Substitutions in a nanobody against desulfoferrodoxin

The target is desulfoferrodoxin from the Terrabacteria group: MKFYICNHCGNIIAYVKSSGVPVVCCGEKMQELVPNTTDAAVEKHVPVIQIDGAKVTVTVGSAEHPMIPEHYIQWIALATRQGNQRKELEAGQKPQAEFMLCEGDEVEAAYAYCNLHGLWKAEP

The starting nanobody, numbered sequentially along its chain: QVQLVESGGGLVQAGGSLRLSCAVSGRTDSILLVGWFRQAPGKEREFVATIVWSDGDTLYADSVKGRFTISRDTAKNMVFLQMNSLKIEDTALYYCAVRTPGGNIVGSIPHQYDYWGQGTQVTVSS

Structure prediction before any mutation:
Amino acid sequence: MKFYICNHCGNIIAYVKSSGVPVVCCGEKMQELVPNTTDAAVEKHVPVIQIDGAKVTVTVGSAEHPMIPEHYIQWIALATRQGNQRKELEAGQKPQAEFMLCEGDEVEAAYAYCNLHGLWKAEP
Amino acid sequence: QVQLVESGGGLVQAGGSLRLSCAVSGRTDSILLVGWFRQAPGKEREFVATIVWSDGDTLYADSVKGRFTISRDTAKNMVFLQMNSLKIEDTALYYCAVRTPGGNIVGSIPHQYDYWGQGTQVTVSS
């Protein structure tokens, strides 16, 4: 699963279906958010995936990330074999999201976006 | 309303160092981020570094990482940019900027900052 950002306005997209043609935002091609590349505390940013039956809990991270307006986890995405889910967070909330899997589905990756330190990814 | 005054710019040889200062005044009780941006002639304003006012966490542009250090003094409402190992490409007008509460915040995006200083010129000579 890939995400892209506009460095001028801050818009973030993910393709439902990619044609291979780049998206232009604010006069420039949108930049791919490459996970796990920002020089910041790994223990606060890399998602932790807990799977209990059909329930998947994603917490960010093994040390709790701040949740203040200028520095928080804005959303968590879960990629699975059958699709994907995304939950938005607000400042002041726990940096955590819960997801339910359909029968026969499997977790492939979890993503977390920090509005200061960018995109972070973990695999089960 | 927040006012910002940059200082510390000047002419420096490549490989040299400068320390920029930003004095923040006015309504300072709502500061969330203070960042440094720069603009070279004929180019768009680009992100340099930002600091979270409350906890001191930082973000740097890749082009300055390892060479520049942002810091703050919350008691004096000051923000600093220590610039080491300066390159000719660092020549620009340097601005400090403040983000206050409201809406979506992405600390590297210039449009996300509400108040701006007038800038201080940094010129790096060979």

All structures and binding effects described here are computed predictions, not measurements.

1. What impact does G107L have on binding strength? Prediction: Binding strength decreases sharply. In the parent, here the starting design, Gly107 of the binder's CDR3 loop forms a backbone-to-backbone hydrogen bond with target Asn115. With leucine there is no reliable model of the complex, perhaps because such a close approach leaves little room for a side chain.

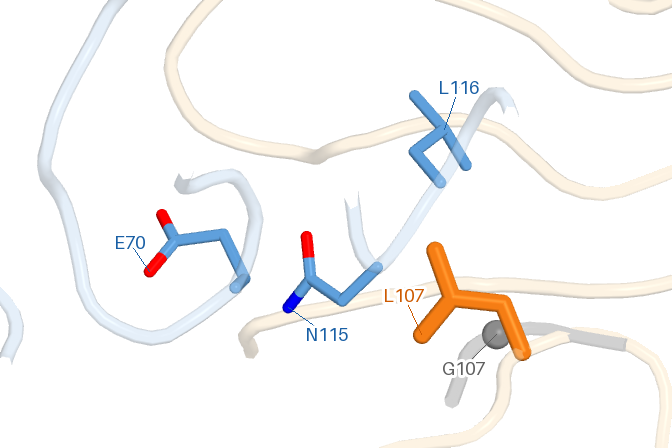
G107L, with the old residue in gray, the new one in orange, and target Glu70, Asn115 and Leu116 in blue. These views use one predicted model apiece and draw its polar contacts as dashes; the text follows the consensus of the predictions, so the two can differ.

2. What happens to affinity when L33R+D57R is introduced? Prediction: Affinity falls steeply. In the parent, Leu33 of CDR1 rests against target Glu70, while Asp57 of CDR2 touches and hydrogen-bonds to target His71. The variant cannot be placed with confidence. Arginine might seem a natural partner for glutamate, but two long, positive side chains may not fit here, and either could be responsible.

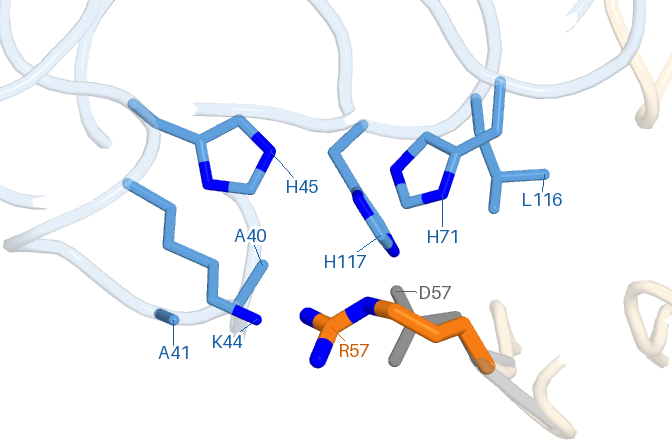
D57R, overlaid on the parent's pose, near target His45, His71, Leu116 and His117.

3. Is L32D+P110H an upgrade? Prediction: No, a large downgrade. The parent's Leu32, in CDR1, lies against target Glu70, whereas its Pro110, in CDR3, makes no lasting contact. No dependable binding arrangement emerges for the variant. Aspartate may repel the glutamate, and losing proline may loosen the loop, but the two effects cannot be separated.

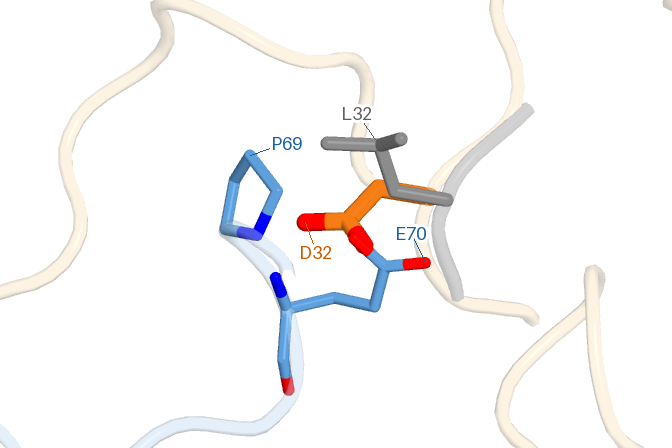
L32D, overlaid on the parent's pose, beside target Pro69 and Glu70.

4. Does the V106I variant hold on to the target more tightly? Prediction: Seemingly yes. Val106 in the binder's CDR3 only grazes target Tyr113 and Asn115. Isoleucine, one carbon larger, settles against target Gly10, plausibly filling space beside a residue with no side chain. Binder Ile105 also gains a backbone hydrogen bond to target Gln74, although binder Ser54 and Asp57 lose their hydrogen bonds to target Glu70 and His71, respectively. This variant becomes the parent.

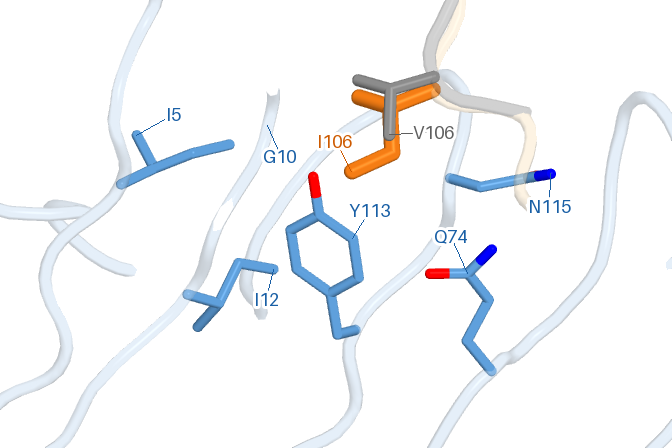
V106I among target Ile5, Gly10, Ile12, Gln74, Tyr113 and Asn115.

5. Can you tell whether L59F+H111M improves or worsens binding? Prediction: It worsens it greatly. The parent's Leu59, in CDR2, sits against target Leu116 and His117, and its His111, in CDR3, meets target His8. The variant has no trustworthy placement. A rigid phenyl ring may crowd the first site, or methionine may be a poor substitute for the polar ring at the second.

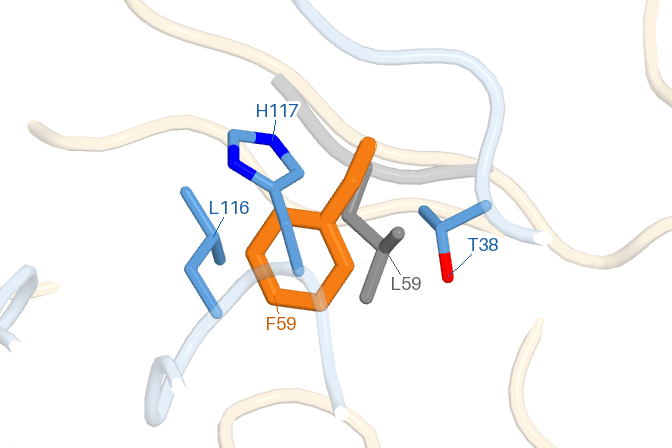
L59F, overlaid on the parent's pose, near target Thr38, Leu116 and His117.

6. True or false: the V52I variant binds less tightly than the parent? Prediction: True, much less tightly. Val52 in the binder's CDR2 presses against target Glu70, and with isoleucine the modelled complex becomes uncertain. The same added carbon that helps at position 106 hurts here, suggesting that valine already fills the available space.

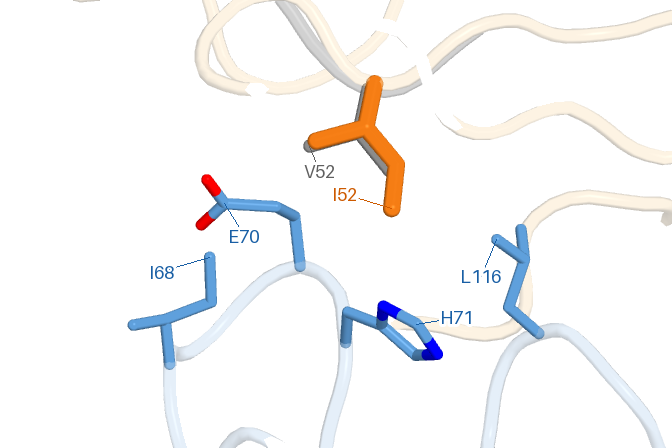
V52I near target Ile68, Glu70, His71 and Leu116.

7. How does I105L+I109N affect binding strength? Prediction: Binding strength decreases markedly. In the parent's CDR3, Ile105 contacts target Pro69 and Glu70 and makes backbone hydrogen bonds to target Gln74 and Asn115, while Ile109 covers target Asn7, Cys9 and Gly10. The variant finds no convincing fit. Leucine moves a branch point and asparagine makes a nonpolar position polar, so either could disturb the packing.

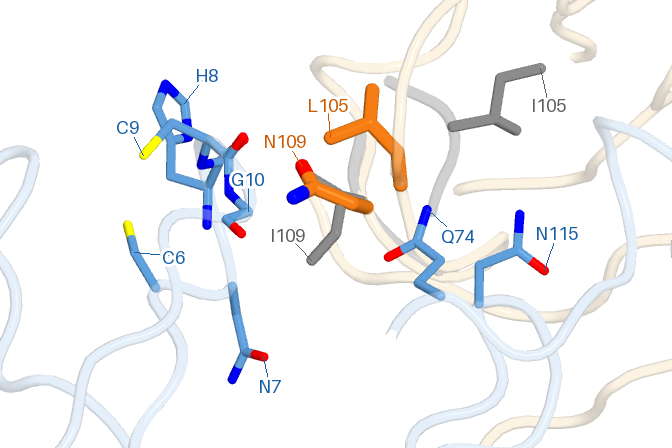
I105L+I109N, overlaid on the parent's pose, with target Cys6 through Gly10, Gln74 and Asn115.

8. What happens to affinity with N104G? Prediction: Affinity falls a long way. Asn104 in the binder's CDR3 hydrogen-bonds to target Gln74. Glycine has no side-chain amide and makes the backbone more flexible, either of which may explain why the variant lacks a well-defined position on the target.

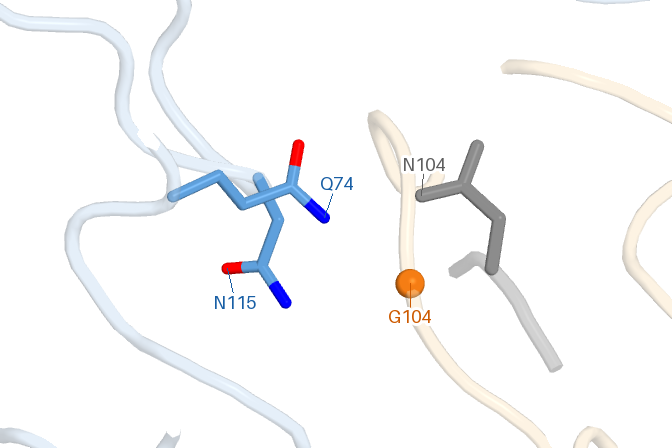
N104G beside target Gln74 and Asn115.

9. Is D57E+I109F an upgrade? Prediction: No, a downgrade. Both larger residues keep the old partners: binder Glu57 touches target His71, and binder Phe109 covers target Asn7, Cys9 and Gly10. Elsewhere, binder Asp55 gains a hydrogen bond to target His71, but the binder loses Ile105's contact with target Pro69 and Gly107's backbone bond to target Asn115. The added bulk may nudge CDR3 out of place, though neither substitution can be singled out.

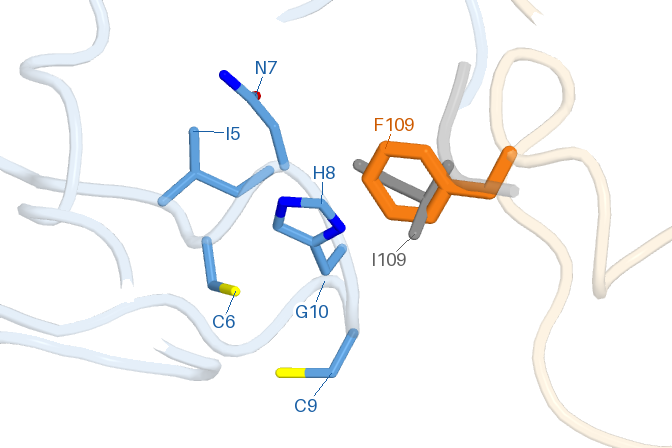
I109F beside the target stretch from Ile5 to Gly10.

10. Does the L32A variant hold on more tightly? Prediction: Seemingly not; its grip loosens considerably. Trimming binder Leu32 to a methyl group removes most of the side chain that meets target Glu70, and no credible complex results. Since alanine adds no charge, the loss suggests that leucine's bulk matters in itself.

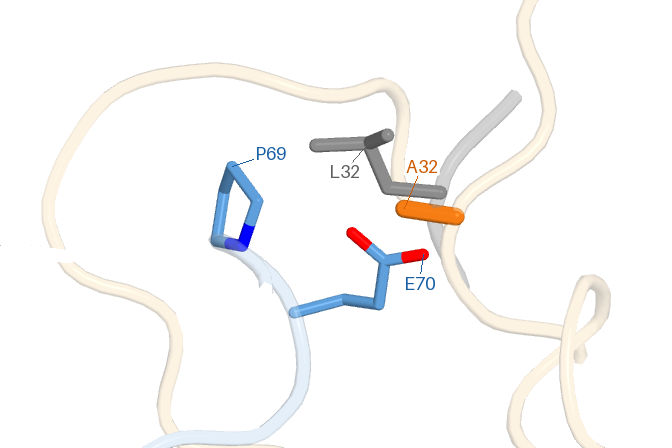
L32A next to target Pro69 and Glu70.

11. Does D57Y+I106L improve or worsen binding? Prediction: It worsens it severely. The parent's Asp57 lies against target His71 and its Ile106 against target Gly10, but the variant's placement is too uncertain to read contacts from. Tyrosine may be too large, or leucine may lack the branching near the backbone that valine and isoleucine share.

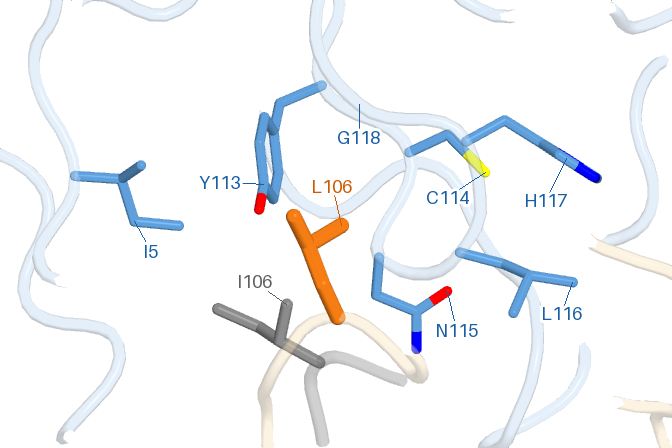
I106L with target Ile5 and Tyr113 through Gly118.

12. True or false: the I106S variant binds less tightly than the parent? Prediction: True, far less tightly. Small, polar serine probably cannot replace the hydrocarbon surface that binder Ile106 presents to target Gly10, and the variant has no reliable bound arrangement. Among the single substitutions at this position, the trend favors a larger nonpolar side chain.

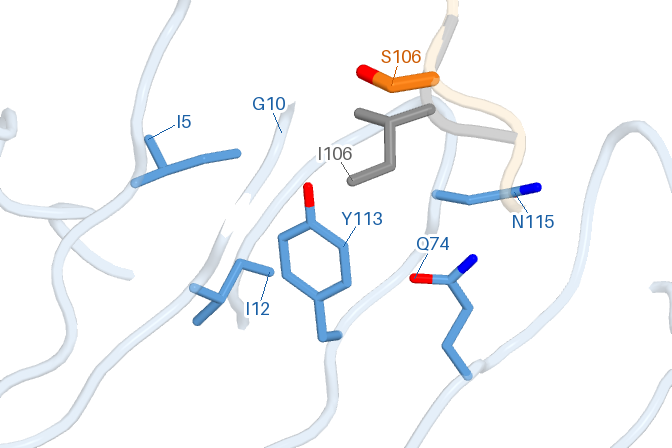
I106S among target Ile5, Gly10, Ile12, Gln74, Tyr113 and Asn115.

13. What impact does D55E have on binding strength? Prediction: Binding strength increases. Asp55 in the binder's CDR2 only brushes target Ile68 and His71. Glutamate lies against target Pro66 and Ile68 and hydrogen-bonds to target His71. Its charge is the same, so the gain likely comes from the extra methylene, which adds packing surface and extends the carboxylate's reach. The parent now carries D55E+V106I.

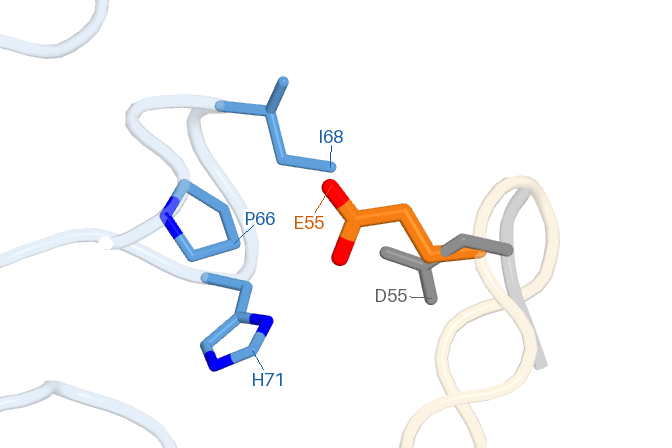
D55E with target Pro66, Ile68 and His71.

14. What happens to affinity when L32A is introduced into this parent? Prediction: Affinity again falls steeply. This time the complex can be modelled, and binder Ala32 still touches target Glu70, as leucine does. The contacts alone do not explain the loss; leucine may bury more surface or help shape CDR1.

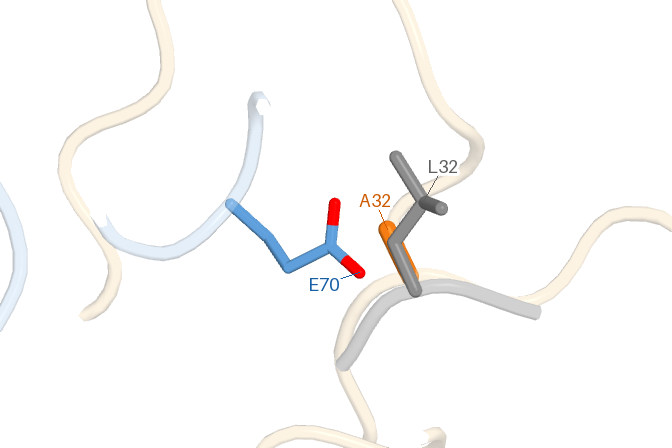
L32A beside target Glu70.

15. Is N104G an upgrade with Glu55 present in the binder? Prediction: No, a downgrade. The hydrogen bond from binder Asn104 to target Gln74 disappears, and glycine makes no consistent contact in its place. Glu44 in the binder's framework gains a contact with target His8, but this apparently does not compensate.

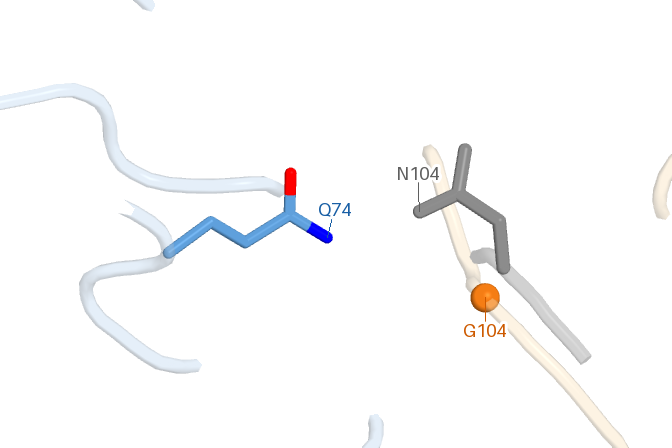
N104G beside target Gln74.

16. Does the H111R+Q112F variant hold on more tightly? Prediction: Seemingly yes, and by a wide margin. In the parent's CDR3, His111 hydrogen-bonds to the backbone of target His8, and Gln112 scarcely reaches target Cys9. Both new residues press against that cysteine, whose sulfur-containing side chain may suit an aromatic ring and arginine's long hydrocarbon stem. The gain comes although the histidine's bond is gone and binder Ile109 loses contact with target Cys9 and Gly10. Neither substitution is tested alone, and both pass into the parent.

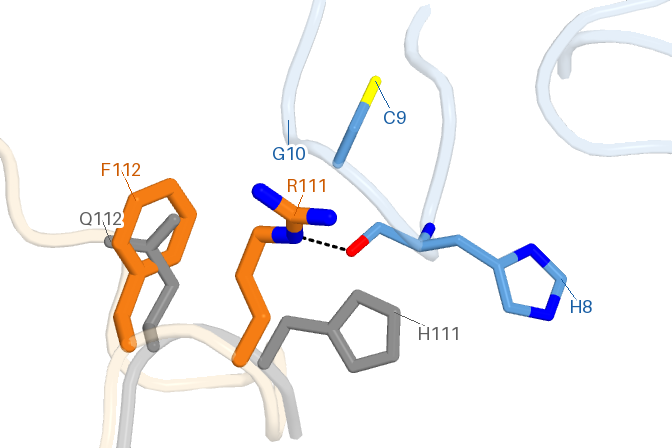
H111R+Q112F with target His8, Cys9 and Gly10.

17. Can you tell whether R111Q+F112W improves or worsens binding? Prediction: It worsens it greatly. Binder Gln111 only skims target His8 and Cys9, while binder Trp112 hydrogen-bonds to the cysteine's backbone. The close packing of arginine and phenylalanine is lost, which again suggests that covering target Cys9 is worth more than a hydrogen bond to this loop.

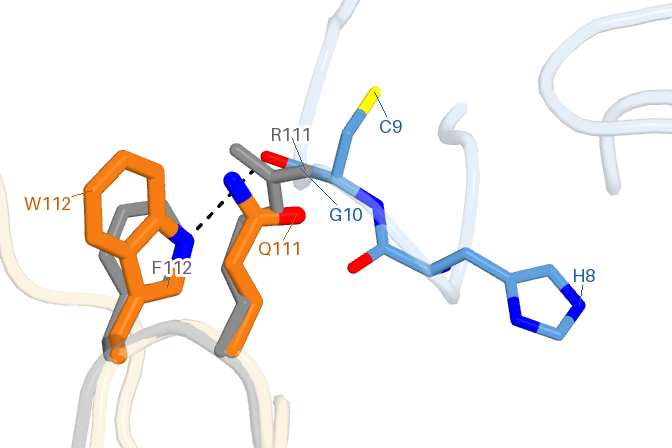
R111Q+F112W with target His8, Cys9 and Gly10.

The best design carries D55E+V106I+H111R+Q112F and is predicted to bind far better than the starting nanobody, with a confidently modelled interface: QVQLVESGGGLVQAGGSLRLSCAVSGRTDSILLVGWFRQAPGKEREFVATIVWSEGDTLYADSVKGRFTISRDTAKNMVFLQMNSLKIEDTALYYCAVRTPGGNIIGSIPRFYDYWGQGTQVTVSS

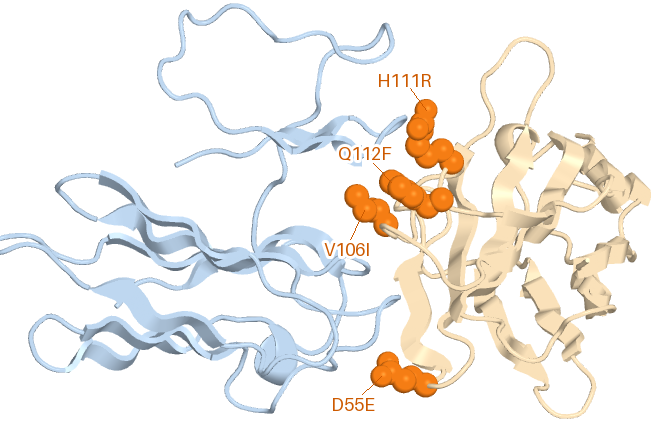
The final complex, with the target in pale blue, the binder in pale orange, and the D55E+V106I+H111R+Q112F side chains as orange spheres.

The predictions favor a binder that fits closely against several target loops. Around target Glu70 and His71, they favor aliphatic side chains of particular sizes: binder Leu32, Leu33, Val52 and Ile105. At binder position 55, glutamate is preferred to aspartate, reaching target Pro66, Ile68 and His71.

Near target Gln74 and Asn115 through His117, the favored binder keeps the hydrogen bond of Asn104, the backbone bonds of Thr58, Ile105 and Gly107, and the nonpolar contact of Leu59. Along target Asn7 through Gly10, it offers branched nonpolar Ile106 and Ile109, with long Arg111 and aromatic Phe112 together covering target Cys9.

The predictions argue against shrinking binder Leu32, enlarging Val52 or Gly107, removing the side chain of Asn104, or making position 106 small and polar. Bulkier residues at binder positions 33, 57, 59 and 109 also fare poorly, though only paired substitutions support that caution. Added size is favored mainly where the old side chain only just reaches the target, and is risky where it already fits closely.